Designing a minibinder against a PPC domain protein from Galactobacillus timonensis

A surface made mostly of beta strands poses a mixed chemical problem. Its aromatic rings and other nonpolar groups offer area to bury, but they lie among histidines, charged side chains and exposed backbone groups that are well solvated by water. A binder has to cover the nonpolar parts while replacing the hydrogen bonds of any polar group it buries. Such is the site considered here, on the PPC domain-containing DNA-binding protein of Galactobacillus timonensis.

Target sequence: MIYRTMGDTVVVRLQPGEEILDSIKAIAAKEHITAGYINGLGASDDFDVCVYDLKEKKYFPVHVGVQSEITSLFGIVSTKDGSPFLHVHMQAMTRDGTAAGGHLQRCVINATAEIVIHVLPGEIGRMVDPATGLTVVDL

Starting binder sequence: GEEAFFEAKAAEFGAEFDRQMRDTQFPPLSPEAYQEFKESYVAQRIQEAFKKELGLDVPLEELERAAKAYFDARQ

Co-folded model of the target and the binder:
Amino acid sequence: MIYRTMGDTVVVRLQPGEEILDSIKAIAAKEHITAGYINGLGASDDFDVCVYDLKEKKYFPVHVGVQSEITSLFGIVSTKDGSPFLHVHMQAMTRDGTAAGGHLQRCVINATAEIVIHVLPGEIGRMVDPATGLTVVDL
Amino acid sequence: GEEAFFEAKAAEFGAEFDRQMRDTQFPPLSPEAYQEFKESYVAQRIQEAFKKELGLDVPLEELERAAKAYFDARQ
């Protein structure tokens, strides 16, 4: 991957074979990003997303193995136990015009991805919300 | 054969799933919900692998049953 810092922003280009979450975690660790948000776009033919059902308390995963346009990539960079902790959602459009999206588990780039990390001052930690059991931002 | 291919992919994708559950934001799940999520994830990944690597269209329900049997035997 190739990236450069421009003020409080990091501009990132991913190459074929690079995975989005691993790449962002590596950059956040190296650049000591402890608070930020992410937006981006790109293309992939190998990604996994999921949706949580609150009533059933179950995740429903979806794997997509066909060429897709990443039309939405949004996330929060935070920290947990001294390490980068990501919460990222993605949506993509397949060639036949269907959409697939949700909580991002994994996305391998096969053409390019263009991602911007917006660095916030300070640190955003994580905590377990006792009402839901979710690992939420600690504000 | 097909069984050996399945088992190699189940091991690979199962380990990948466990890493994802440790490394990214997910709520706590009961052991049963965790395994069900893992089975569905692995079955879908194996279905794609069968199609792309062997040219075989295997029904997802069959692979979900196989993934359940695989992980149950290794608890």

The binder has 75 residues and meets the target with helix 1, helix 2 and the loop between them. Each step makes one or more substitutions in the incumbent, meaning the best design so far, and is ranked against it. All structures and outcomes are computed, and none comes from an assay.

1. R45S shortens a side chain on binder helix 2, where Arg45 lies against target His63 and close to the like charge of target Arg106. Compared with the incumbent, R45S is predicted to reduce affinity greatly. The variant cannot be placed reliably on the target, so there are no new contacts to read. The packing of the long arginine may be worth more than any relief from repulsion. The starting design remains the incumbent.

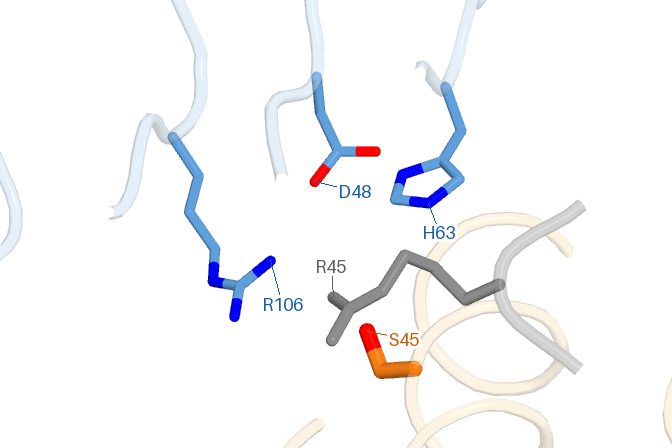
R45S is shown with target Asp48, His63 and Arg106, with the old side chain in gray, the new one in orange and the target residues in blue. In every panel, a dashed line is a polar contact in that particular model; some don't hold up in repeat predictions, and the text doesn't count them.

2. Q20A/Q44T replaces two binder glutamines. Gln20, on helix 1, rests against target Gln105 and hydrogen bonds to it, while Gln44, on helix 2, bonds to the backbone of target Pro61 and His63. The variant's affinity is estimated to be far lower than the incumbent's, and it is set aside. No dependable bound structure emerges. Alanine has no side-chain hydrogen bonding group and threonine may be too short to reach the strand, but either change could be responsible.

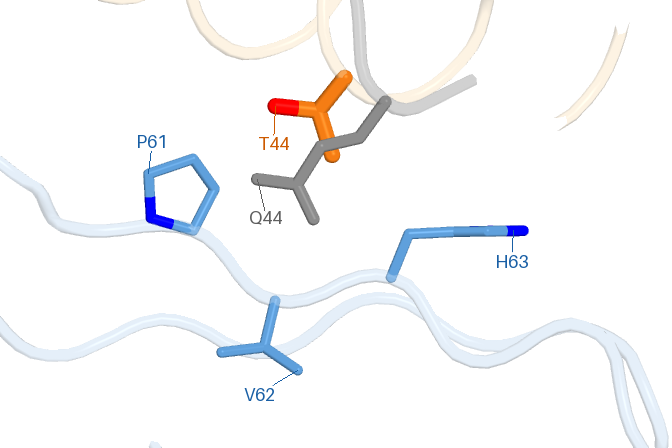
Q44T is shown beside target Pro61, Val62 and His63.

3. F37M/Y41F alters two aromatic residues on binder helix 2. Phe37 contacts target Cys50, Tyr59, Pro61 and Gln105, and Tyr41 contacts target Asp48, Pro61 and Gln105. After these substitutions, the binder is expected to show a large loss in affinity, and its position on the target becomes uncertain. The flat ring at 37, the hydroxyl at 41, or both may be needed to fit this patch. Both original residues stay.

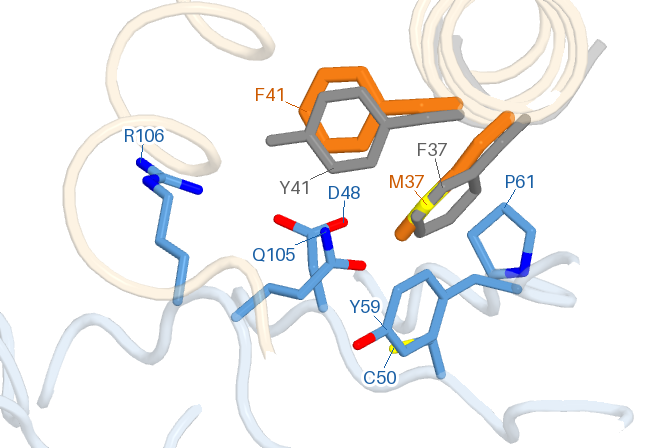
F37M/Y41F is shown among target Asp48, Cys50, Tyr59, Pro61, Gln105 and Arg106.

4. A33M/Q44M puts two methionines on binder helix 2, replacing Ala33, which only grazes target Lys57, and Gln44, which bonds to the target backbone. The predicted result for binding is a large loss, and the pair is dropped. The modelled complex is too uncertain to interpret. Methionine is about as long as glutamine but lacks its amide, so lost hydrogen bonds are a plausible cause, although position 33 may contribute.

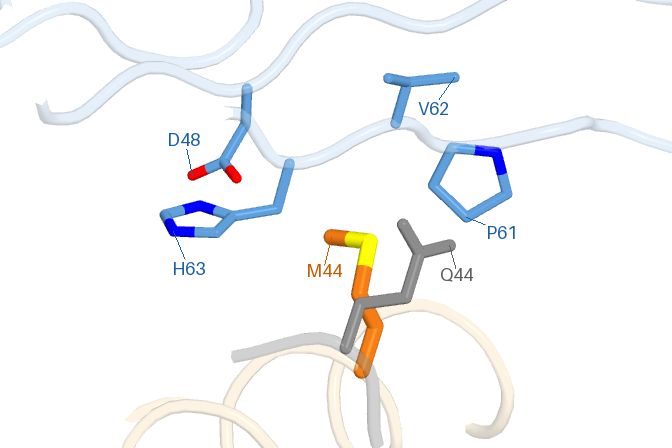
Q44M is shown with target Asp48, Pro61, Val62 and His63.

5. A33Y changes only the binder alanine at the fringe of target Lys57. The substitution is computed to be unfavorable for binding, again without a trustworthy placement. There may be too little room for a large side chain here, which would also fit the methionine in step 4. Ala33 is retained.

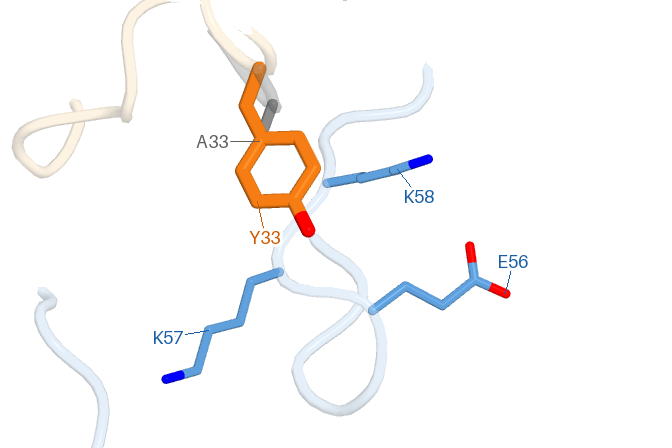
A33Y is shown near target Glu56, Lys57 and Lys58.

6. E48S replaces binder Glu48, which lies on helix 2 against target His63 and Gly65. Compared with the incumbent, it is predicted to enhance affinity greatly. Ser48 hydrogen bonds to His63, and its neighbors gain contacts: binder Arg45 settles against target Asp48, and binder Lys52 forms a salt bridge with target Asp45 and a hydrogen bond to its backbone. Binder Gln25 gives up a backbone hydrogen bond to target His103. Removing bulk and negative charge near these aspartates probably lets the helix sit better. The E48S variant becomes the incumbent.

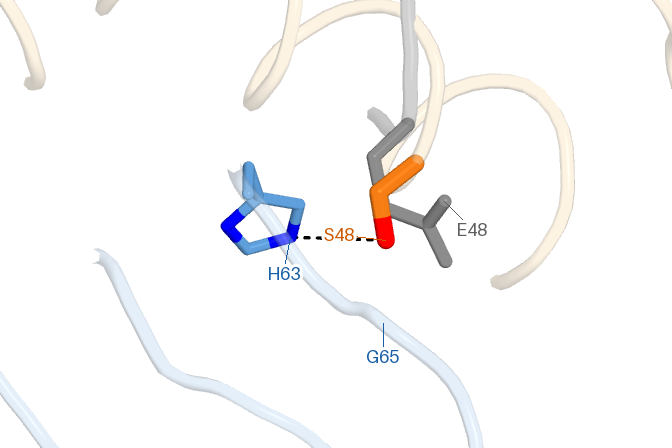
E48S is shown beside target His63 and Gly65.

7. T24I changes the binder loop at Thr24, which makes only marginal contact with target Phe85. This variant's affinity is estimated to be lower than the incumbent's. Isoleucine engages Phe85 just as lightly, so the contacts do not explain the loss. It may add nonpolar bulk where little can be buried. The substitution is not kept.

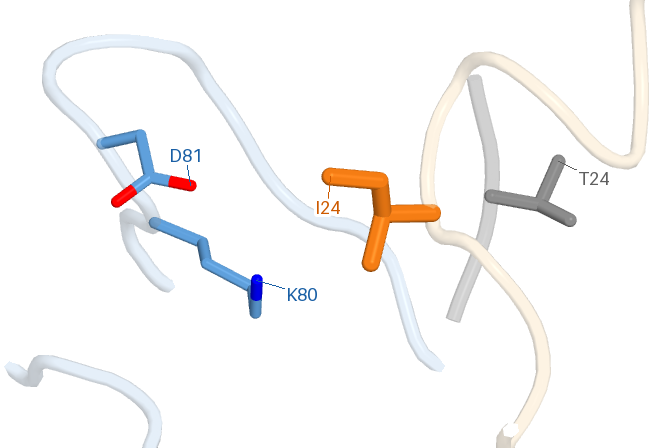
T24I is shown with target Lys80 and Asp81, with the old binder laid onto the new pose.

8. Q25A/P27A trims two binder loop residues. Gln25 lies against target Phe85, His87 and His103 and hydrogen bonds to the last, while Pro27 contacts target Tyr59, Gly133 and Leu134. After the change, the binder is expected to show about the same affinity as the incumbent, which stays in place. Ala25 still contacts Phe85 and His87, and its backbone bonds to His103 and to the backbone of target Leu86. Ala27 meets target Tyr52 and Tyr59, with a backbone hydrogen bond to Tyr59. These main-chain bonds may offset the lost side-chain contacts.

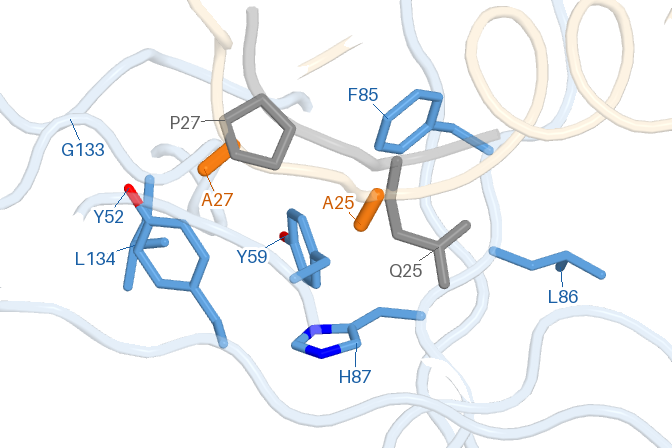
Q25A/P27A is shown with target Tyr52, Tyr59, Phe85, Leu86, His87, Gly133 and Leu134.

9. S48L puts leucine in place of the binder serine that hydrogen bonds to target His63. The prediction for binding is a large loss, with no reliable bound arrangement. Leucine cannot make that bond, and its branched bulk may hold the helix away. Since it is uncharged too, removing the glutamate's charge is unlikely to be the whole explanation for step 6. Ser48 stays.

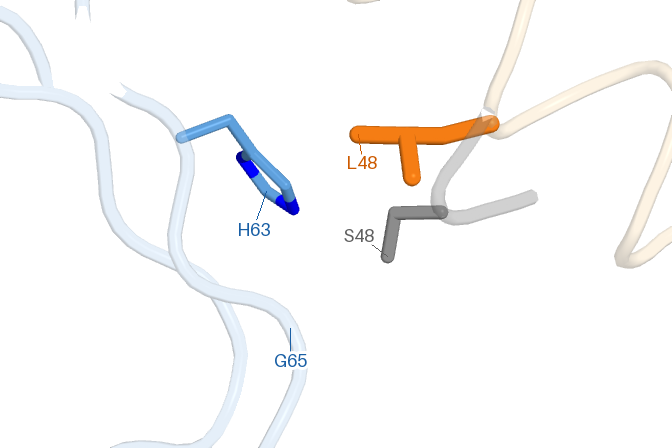
S48L is shown beside target His63 and Gly65.

10. Q20N removes one methylene from binder Gln20, which in the incumbent only brushes target Gln105 and Arg106. The modelled effect on binding is unfavorable, so Gln20 is kept. Yet Asn20 bonds to the backbone of Gln105, and binder Gln25 gains a bond to the backbone of target Thr135. The contacts do not account for the result. In general, a new hydrogen bond need not repay the cost of taking its partners out of water.

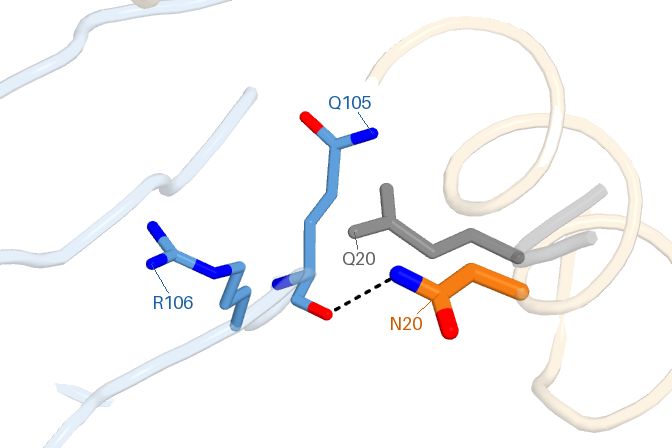
Q20N is shown with target Gln105 and Arg106.

11. Q25D/P27A returns to the binder loop, where Gln25 meets target Phe85, His87 and His103, and Pro27 meets target Tyr59, Gly133 and Leu134. Compared with the incumbent, the pair is predicted to enhance affinity. Asp25 contacts Phe85 and His87 and hydrogen bonds to His103. Ala27 again lies against Tyr52 and Tyr59 of the target and bonds to Tyr59 through its backbone, while binder Pro28 gains contact with Gly133. This variant differs from that of step 8 only at position 25, so aspartate appears preferable to alanine there, perhaps because a carboxylate suits the nearby histidines. The separate effect of P27A is unknown. Both substitutions join E48S in the incumbent.

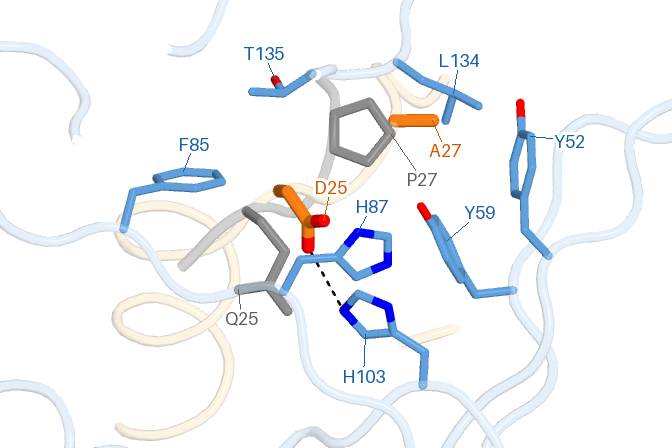
Q25D/P27A is shown with target Tyr52, Tyr59, Phe85, His87, His103, Leu134 and Thr135.

12. T24G removes the side chain of binder Thr24, still at the edge of target Phe85. The variant's affinity is estimated to be higher than the incumbent's. Gly24 has little contact with Phe85 either, but the adjacent Asp25 now rests against target His103 and bonds to it through the backbone instead of the side chain. Glycine allows backbone angles that are difficult for beta-branched threonine and isoleucine, so an easier turn into the loop could explain the gain and is consistent with step 7. T24G is carried forward.

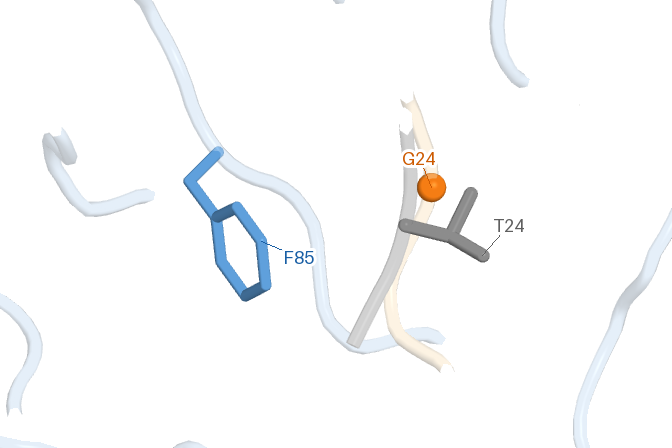
T24G is shown next to target Phe85.

13. L29P/S48F replaces binder Leu29, a loop residue lying against target Tyr59, and binder Ser48, the partner of target His63. After these substitutions, the binder is expected to lose affinity relative to the incumbent. Pro29 only skims target Tyr52 and Lys57, and Phe48 covers His63 and Gly65 without the hydrogen bond. Binder Ala27 leaves the two tyrosines for target Leu134, and binder Arg45 loses its packing with target Asp48. New contacts from binder Phe26 to target Cys50 and binder Pro28 to target Tyr59 apparently do not compensate. Either substitution could cause the loss, and neither is kept.

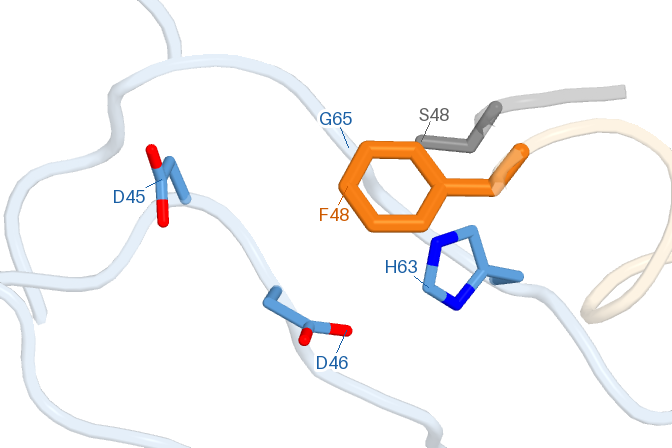
S48F is shown with target Asp45, Asp46, His63 and Gly65.

14. R19Y/E36R changes both binder helices. Arg19 has a faint contact with target Asp22, and Glu36 forms a salt bridge with target Lys58. The computed result for binding is a loss, and the incumbent stands. Neither new residue holds a consistent contact with the target. Reversing the charge opposite Lys58 is a likely cause, though it cannot be separated from the change at 19.

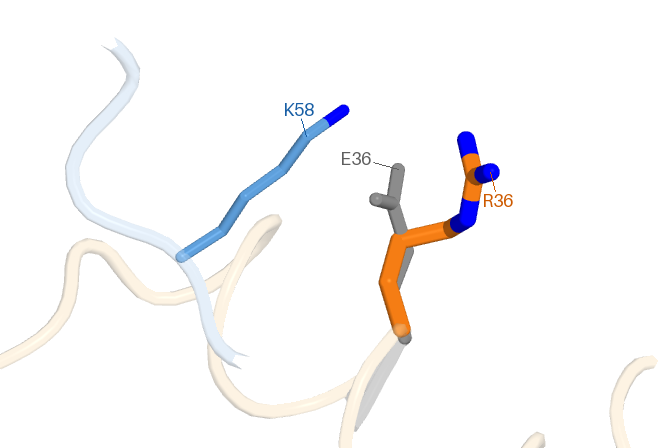
E36R is shown with target Lys58.

15. P28L/F37L replaces binder Pro28, now only lightly touching target Gly133, and binder Phe37, which spans target Cys50, Tyr59, Pro61 and Gln105. The pair is predicted to be unfavorable for binding and is dropped. Leu28 remains peripheral, while Leu37 keeps Tyr59 and Pro61 but no longer reaches Cys50 or Gln105. As in step 3, this suggests that the patch suits a broad ring, although the loss of proline's rigidity may also matter.

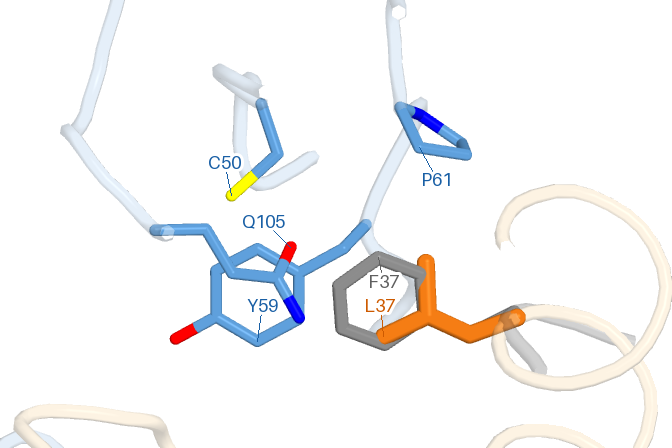
F37L is shown among target Cys50, Tyr59, Pro61 and Gln105.

16. S40M lengthens binder Ser40, which sits on helix 2 against target Pro61. Compared with the incumbent, it is predicted to leave affinity about unchanged. Met40 contacts the same proline and finds no further partner, so its extra length seems to add little. Ser40 is retained.

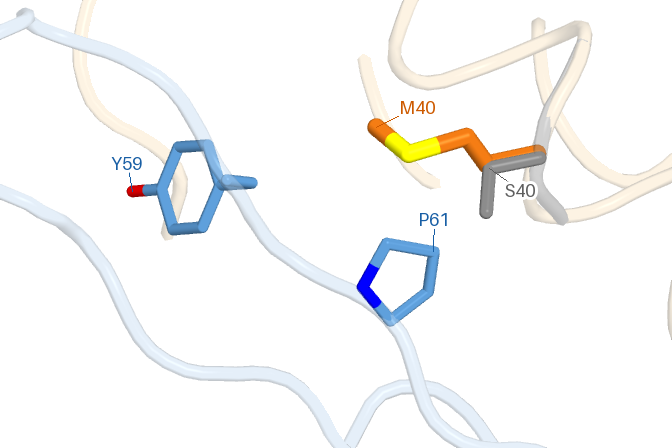
S40M is shown beside target Tyr59 and Pro61.

The best design overall is that of step 12, carrying T24G/Q25D/P27A/E48S. Its predicted binding is far better than that of the start, and its interface is modelled with confidence.

Final binder sequence: GEEAFFEAKAAEFGAEFDRQMRDGDFAPLSPEAYQEFKESYVAQRIQSAFKKELGLDVPLEELERAAKAYFDARQ

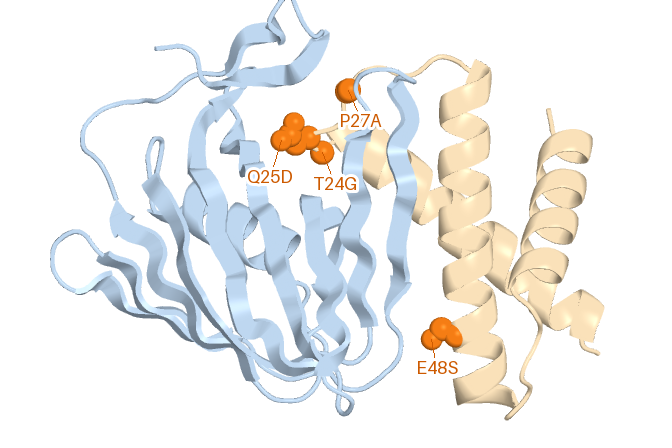
The whole final complex is shown with the target in pale blue, the binder in pale orange and the side chains that differ from the start as orange spheres.

The predictions favor a binder whose helix 2 lays aromatic residues over the target's strands and supports them with polar contacts. Binder Phe37 and Tyr41 cover the patch around target Pro61 and Gln105, the amide of binder Gln44 bonds to the target backbone, and binder Glu36 and Lys52 pair with target Lys58 and Asp45. Support for these residues comes from modelled contacts and, except for Lys52, from paired substitutions. Single substitutions give firmer grounds for keeping the long arginine at 45 and a small hydrogen bonding serine at 48, both beside target His63. Position 40 accepts serine or methionine.

In the binder loop, the predictions favor glycine at 24 and aspartate at 25, facing target Phe85, His87 and His103, together with alanine at 27. That alanine joins binder Phe26 and Leu29 around target Tyr59. They argue against bulky side chains at 24, 33 and 48 and against shortening Gln20 or Arg45. With less certainty, they also discourage giving up the ring at 37, the amide at 44 or the negative charge at 36.